Researcher: The target is a PQQ-binding-like beta-propeller repeat protein from Streptomyces.

Target sequence: MRAVRTPHRRTAVPGIRSGGHDGRPRPTQRWSAPLGGSATPDDNDRPSCPVATADALYVGGRDGLLHALDPTTGRSKWTYRAAGDFRPTTPAVADGTVYVGNRTDRQGTLHAVDAATGSKRWSVKTGGALGDSYAPIVADGLVYLTNRLGLHAFPTAAGAGRK

Starting minibinder: MSDKERAIELYDLSEAGDEERVIELLKNDSSYYEVMKSVFKEEGVPPLKKSLFDDPEKARNAYKLARIVFRMYFRKNQ

The predicted pose of the binder on its target:
């Protein structure tokens, strides 16, 4: 069965040009994705900020997974899991790779994940905890991440052997 | 205008979130670009290629990094 949205002008008029209290149509929810987890109140217990590309929406969930979602439907395209208590940062996406730090690990591990498949490309310990708000930044062939020790840079190239 | 004044201006604009103005200055004015390079080098960060600012997506990423590096620089120098 297919849902049909209210036809535009030729059918009856859902309060045309009006609605809500300011006269503008209110947005309606198109979909939701729960992204797992429990409602334990702490700073690390919510999904990351999402990042969108044309092909996917990438977000760290409360379920210990990095998710790639279909931006139209919210359905999962893939998930990525790391060992331990994995809490991804806001992702950065460049050149077919998704970069996330782990917000809860004491070594501040940075992960590089294939954007199409969710397969691990590499990971590296940055040497210090990341905290709650750091997203990686990709520029000029390097991926940058801050931790409590400072700013760190790693090559984007697969197989660099850096740890 | 001195290099110190340009660095302060870039910092103030970046803290105000005026991404477009920061990118415009770094793209179009060699004095601001050279100041950015000097600040990057002082902080031990590889300087960004000027050509990155010709591509809107790369320029946004360059801006995000520059904001962090300028924060590091001005935290040390008050």

Modeller: Every structure and binding outcome here comes from computation, not from experimental measurement.

Researcher: What does Met36→Phe do? This methionine, in the binder's third helix, has no steady contact with the target.

Modeller: It is predicted to be beneficial, and the mutant becomes the current lead. Phe36 makes no steady contact either, but the binder's Leu48 now meets target Ala139. The effect may be indirect, through the binder's own packing.

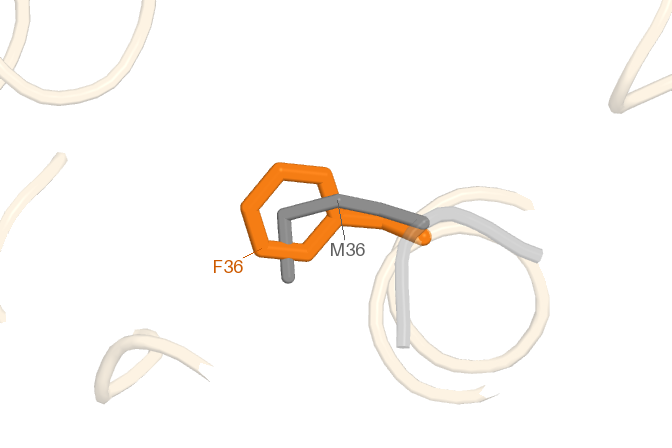
Met36→Phe, with the old side chain gray and the new one orange; target residues, blue in these close-ups, are too distant to appear. Throughout, dashed lines are the polar contacts of just the one model drawn; the discussion ignores those that don't recur across predictions.

Researcher: What about Leu65→Gln with Ile68→Val, in the fifth helix? Leu65 rests against target Tyr144, and Ile68 against Thr146 and Leu151.

Modeller: Predicted affinity is far lower. No reliable bound arrangement emerges. Adding polarity and trimming a side chain could both spoil hydrophobic packing, but the pair doesn't separate their effects.

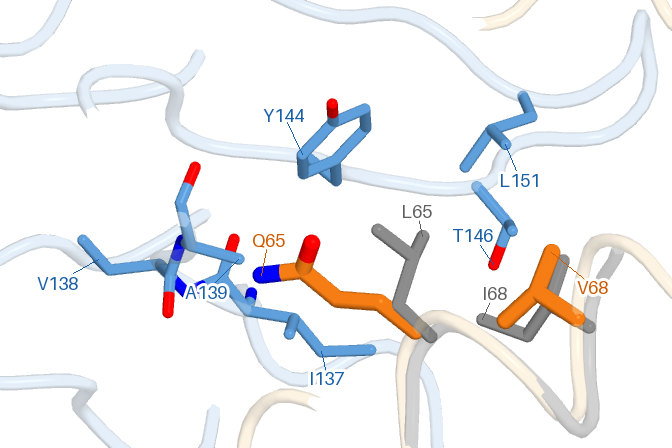
Leu65→Gln and Ile68→Val, overlaid on the earlier design's pose, near target Ile137, Tyr144, Thr146 and Leu151.

Researcher: And Leu65→Asn alone, at that same contact with Tyr144?

Modeller: It is predicted to be severely damaging, and the binder cannot be placed with confidence. Asparagine is near leucine in size, but its amide is probably a poor partner for this nonpolar surface.

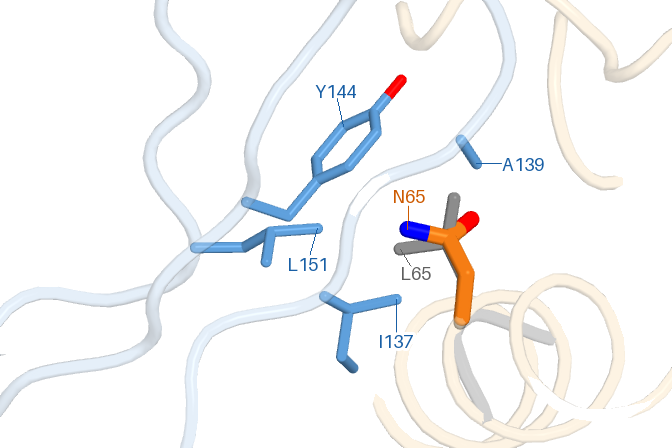
Leu65→Asn, overlaid on the earlier design's pose, beside target Ile137, Tyr144 and Leu151.

Researcher: Pro46, in a binder loop, only grazes target Leu142 and Tyr144. How does Pro46→Asn fare?

Modeller: It is predicted to weaken binding. Asn46 grazes the same residues, but the binder loses the contacts of Val45 with Tyr144 and Leu48 with Ala139. Proline's ring restricts the backbone, so it may hold those neighbours in position.

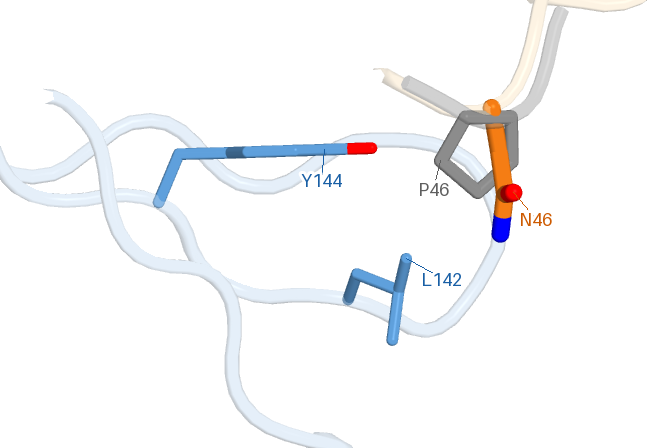
Pro46→Asn beside target Leu142 and Tyr144.

Researcher: Does Ile68→Leu matter, where the binder lies against Thr146 and Leu151?

Modeller: Predicted affinity is lower. Leu68 reaches both residues, yet the binder's Asn61 loses its hydrogen bond to the backbone of target Val138. Moving the side chain's branch point may shift how the helix sits.

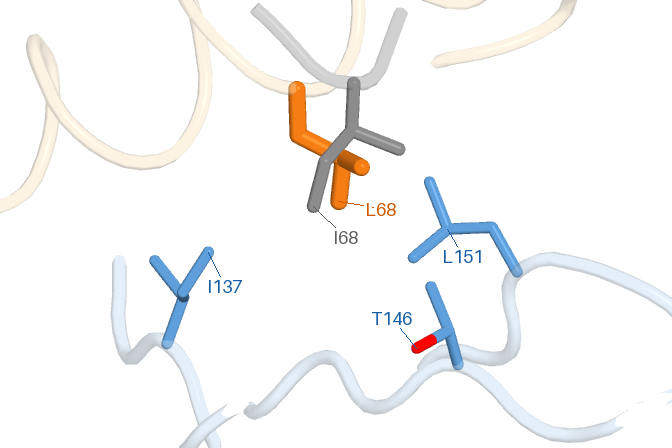
Ile68→Leu near target Ile137, Thr146 and Leu151.

Researcher: What if Pro46→Glu puts a charge where proline brushes Leu142 and Tyr144?

Modeller: That is predicted to be deleterious. Glu46 has no steady target contact, Val45 leaves Tyr144, and Ile68 trades Leu151 for Ile137. A looser loop could explain the rearrangement.

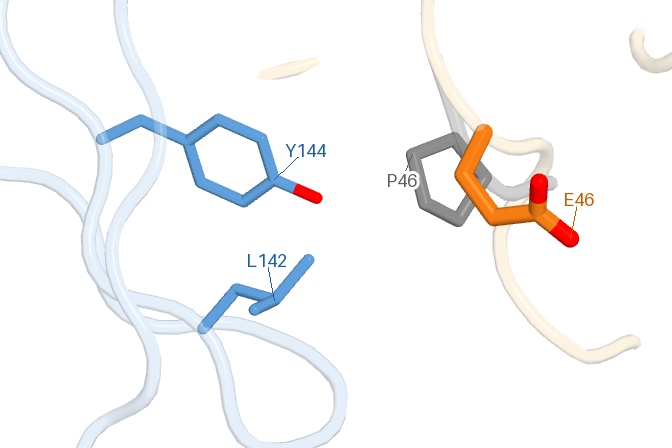
Pro46→Glu with target Leu142 and Tyr144.

Researcher: And a small residue at that lightly touching position, Pro46→Ser?

Modeller: This too is predicted to weaken binding. Ser46 just skims Tyr144, with no contact changes elsewhere. Since amide, acid and hydroxyl side chains all fall short, proline's rigidity or nonpolar ring likely matters.

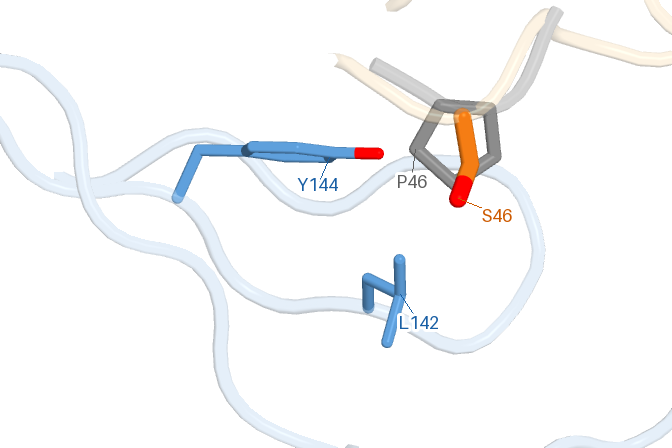
Pro46→Ser next to target Leu142 and Tyr144.

Researcher: How about Glu19→Gln with Lys64→Arg? Glu19, in the second helix, has no steady target contact, while Lys64, in the fifth, leans on Ile137.

Modeller: The pair is predicted to be advantageous, and both join Phe36 in the current lead. Arg64 still leans on Ile137, and Gln19 stays off the interface. The contacts don't explain the gain, and neither mutation can be credited alone.

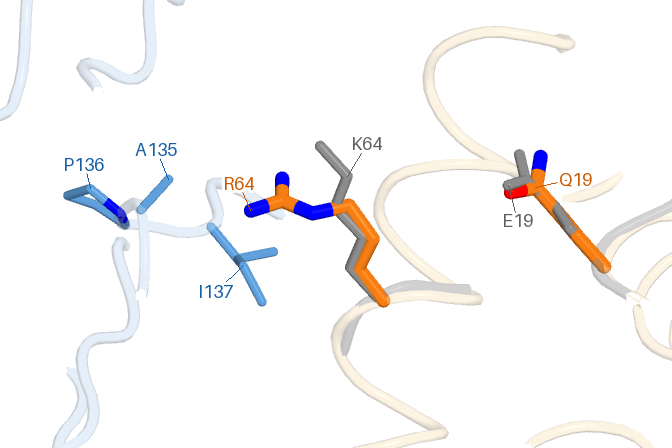
The Glu19→Gln and Lys64→Arg mutant, shown around target Ala135, Pro136 and Ile137.

Researcher: The binder's loop residue Lys49 has a backbone hydrogen bond with target Asp140. What follows from Lys49→Ala?

Modeller: It is predicted to be neutral, so the current lead keeps lysine. Ala49 only brushes Asp140. The lysine's interaction, exposed on a loop, apparently contributes little.

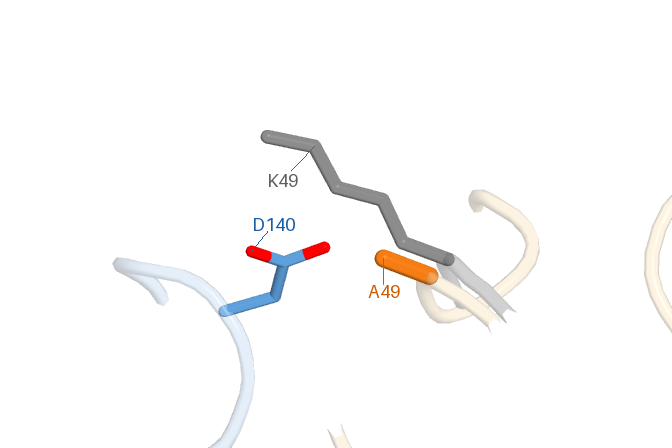
Lys49→Ala beside target Asp140.

Researcher: In the current lead, Leu65 nestles among target Ile137, Tyr144 and Leu151. What does Leu65→Val give?

Modeller: Lower predicted affinity. Val65 keeps Ile137 and Tyr144 but misses Leu151. Lys49 gains a salt bridge to Asp140 and Asn61 touches Ile137, without making up the loss. Valine is suitably nonpolar but probably too short.

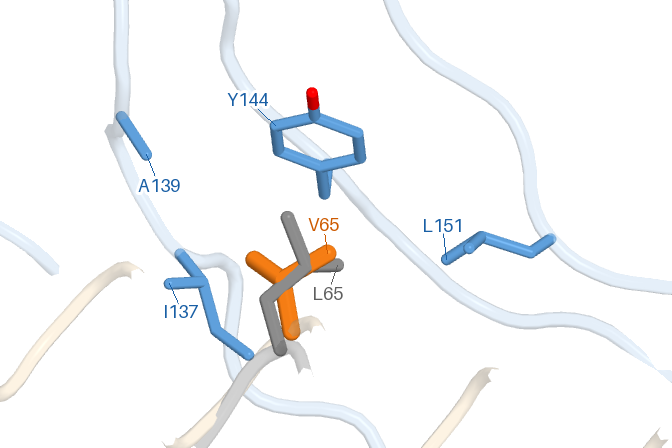
Leu65→Val among target Ile137, Ala139, Tyr144 and Leu151.

Researcher: And Leu65→Met, in that same cluster?

Modeller: It is predicted to weaken binding greatly, leaving no trustworthy model of the complex. Methionine is hydrophobic but unbranched and flexible, which suggests that the site needs leucine's shape as well as its nonpolar character.

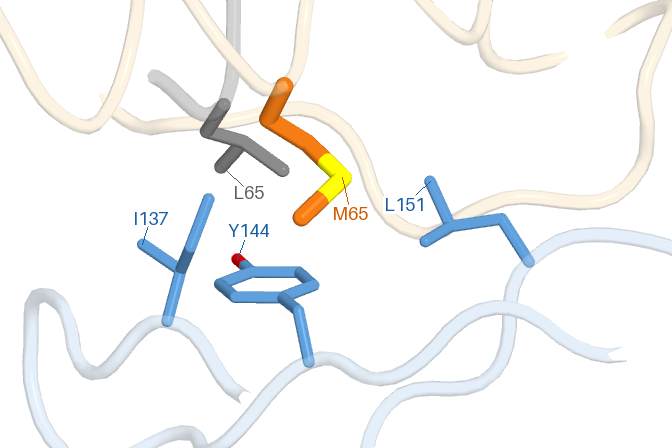
Leu65→Met, overlaid on the earlier design's pose, near target Ile137, Tyr144 and Leu151.

Researcher: Leu52, in the binder's fourth helix, sits against Asp140. What happens with Leu52→Asn?

Modeller: Predicted affinity is much higher, and Asn52 enters the current lead. It forms a hydrogen bond with Asp140. Leucine offers a carboxylate no polar partner, whereas an amide of similar size can donate a hydrogen bond, which likely explains the gain.

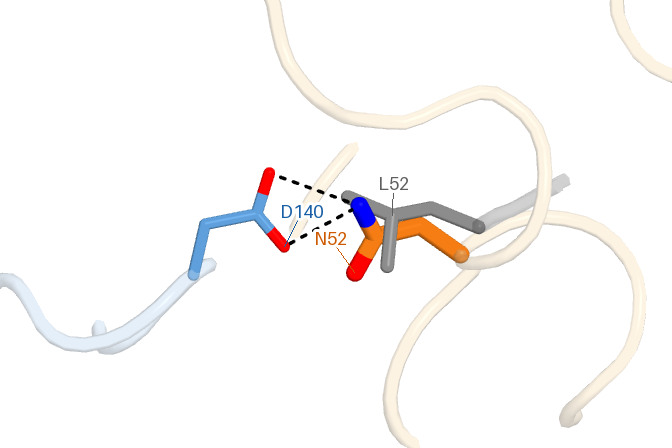
Leu52→Asn facing target Asp140.

Researcher: What of Leu48→Phe with Arg75→Gln? Leu48, in the loop, contacts target Ala139 and Asp140, while Arg75, in the fifth helix, has no steady partner on the target.

Modeller: Together they are predicted to be strongly deleterious. Phe48 retains Ala139 but loses Asp140, and Gln75 makes no steady contact. The ring may fit poorly, though I can't exclude an effect of removing arginine's charge.

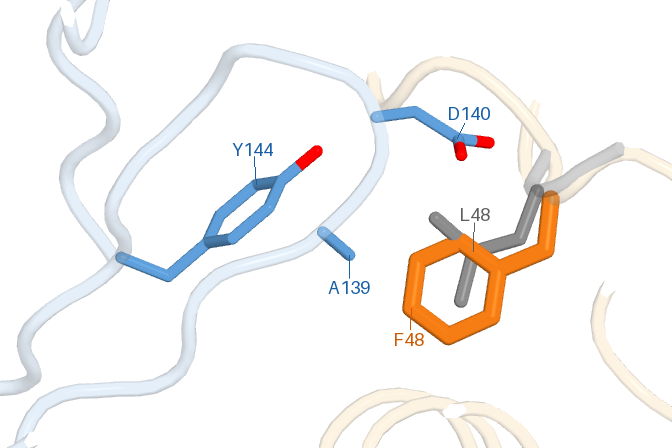
Leu48→Phe, from the double mutant, near target Ala139, Asp140 and Tyr144.

Researcher: Does Leu13→Met register? That first-helix position has no steady target contact.

Modeller: It is predicted to be tolerated, with no real change, and the current lead stands. Met13 also stays off the interface, where a similar hydrophobic residue presumably serves equally well.

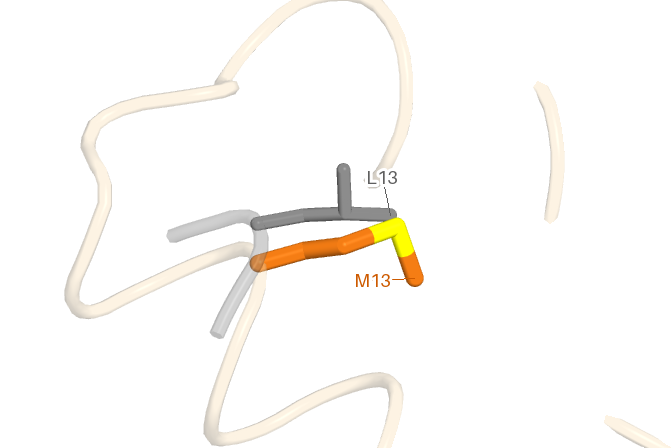
Leu13→Met, with no target residue near enough to draw.

Researcher: What about Leu48→Tyr by itself, against Ala139 and Asp140?

Modeller: Predicted affinity is far lower. Tyr48 touches both residues, so the contacts alone don't account for it. Together with the phenylalanine mutant, it suggests that an aromatic ring is too bulky or too flat here.

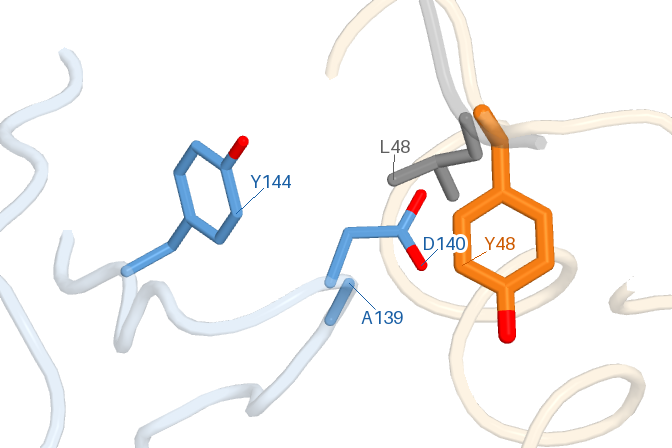
Leu48→Tyr near target Ala139, Asp140 and Tyr144.

Researcher: Arg64 lies along Ile137. What does the reversion Arg64→Lys do?

Modeller: It is predicted to be neutral, and arginine stays. Lys64 keeps the contact, probably because both residues have a nonpolar stem to offer isoleucine. Gln19 may therefore have mattered in the earlier pair, but it is never tested alone, and the binder now also carries Asn52.

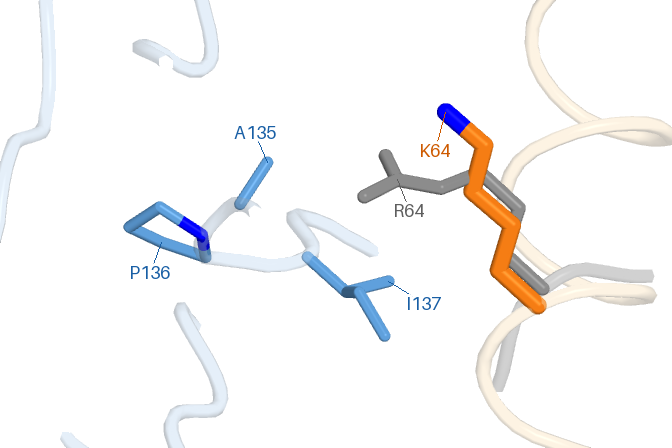
Arg64→Lys beside target Ala135, Pro136 and Ile137.

Researcher: And Leu65→Arg with Arg71→Gln, both in the fifth helix? Leu65 now touches Tyr144 and Leu151, while Arg71 has no steady target contact.

Modeller: The pair is predicted to be highly damaging, and no dependable binding pose is found. A long, charged side chain in the hydrophobic cluster is the likely cause, given the other mutants at 65, although Gln71's share is unknown.

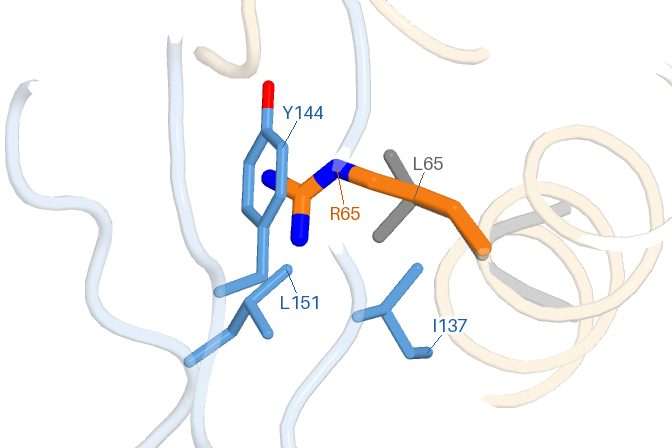
Leu65→Arg, from the double mutant overlaid on the earlier design's pose, near target Ile137, Tyr144 and Leu151.

Researcher: Which design comes out best overall?

Modeller: The one carrying Glu19→Gln, Met36→Phe, Leu52→Asn and Lys64→Arg. Its predicted affinity is far higher than the starting design's, and its interface is modelled with confidence.

Final sequence: MSDKERAIELYDLSEAGDQERVIELLKNDSSYYEVFKSVFKEEGVPPLKKSNFDDPEKARNAYRLARIVFRMYFRKNQ

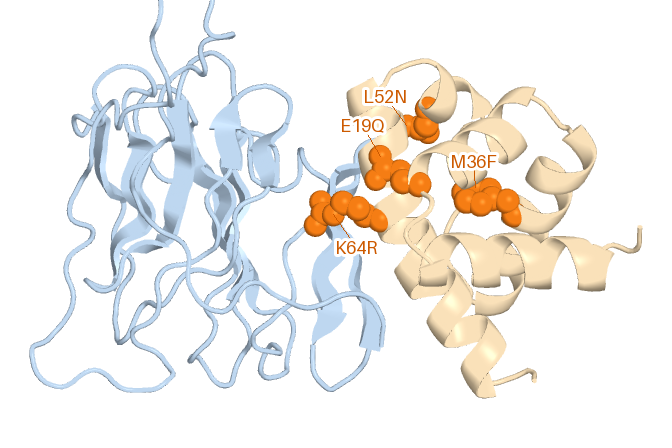
The final complex, with the target pale blue, the binder pale orange and the side chains that differ from the start as orange spheres.

Researcher: So what does this target want from a binder?

Modeller: The predictions favor closely fitted nonpolar side chains over the target's strands. Leu65 meets Tyr144 and Leu151, Ile68 meets Thr146 and Leu151, and Met72 and Val45 add contacts with Leu151 and Tyr144 respectively. Arginine or lysine at 64 covers Ile137, while Asn61 hydrogen-bonds to the backbone of Val138.

At the target's loop residue Asp140, they favor a hydrogen-bond donor, Asn52, over leucine, whereas the side chain of Lys49 seems dispensable. The binder's loop does best with proline at 46 and leucine at 48. Phe36, and Gln19 as part of its pair, accompany predicted gains without any steady target contact.

The changes to avoid, on these predictions, are polar replacements for Pro46, aromatic rings at 48, and polar or charged residues at 65. Even hydrophobic swaps at 65 and 68 lower predicted affinity, so shape appears to count alongside chemistry.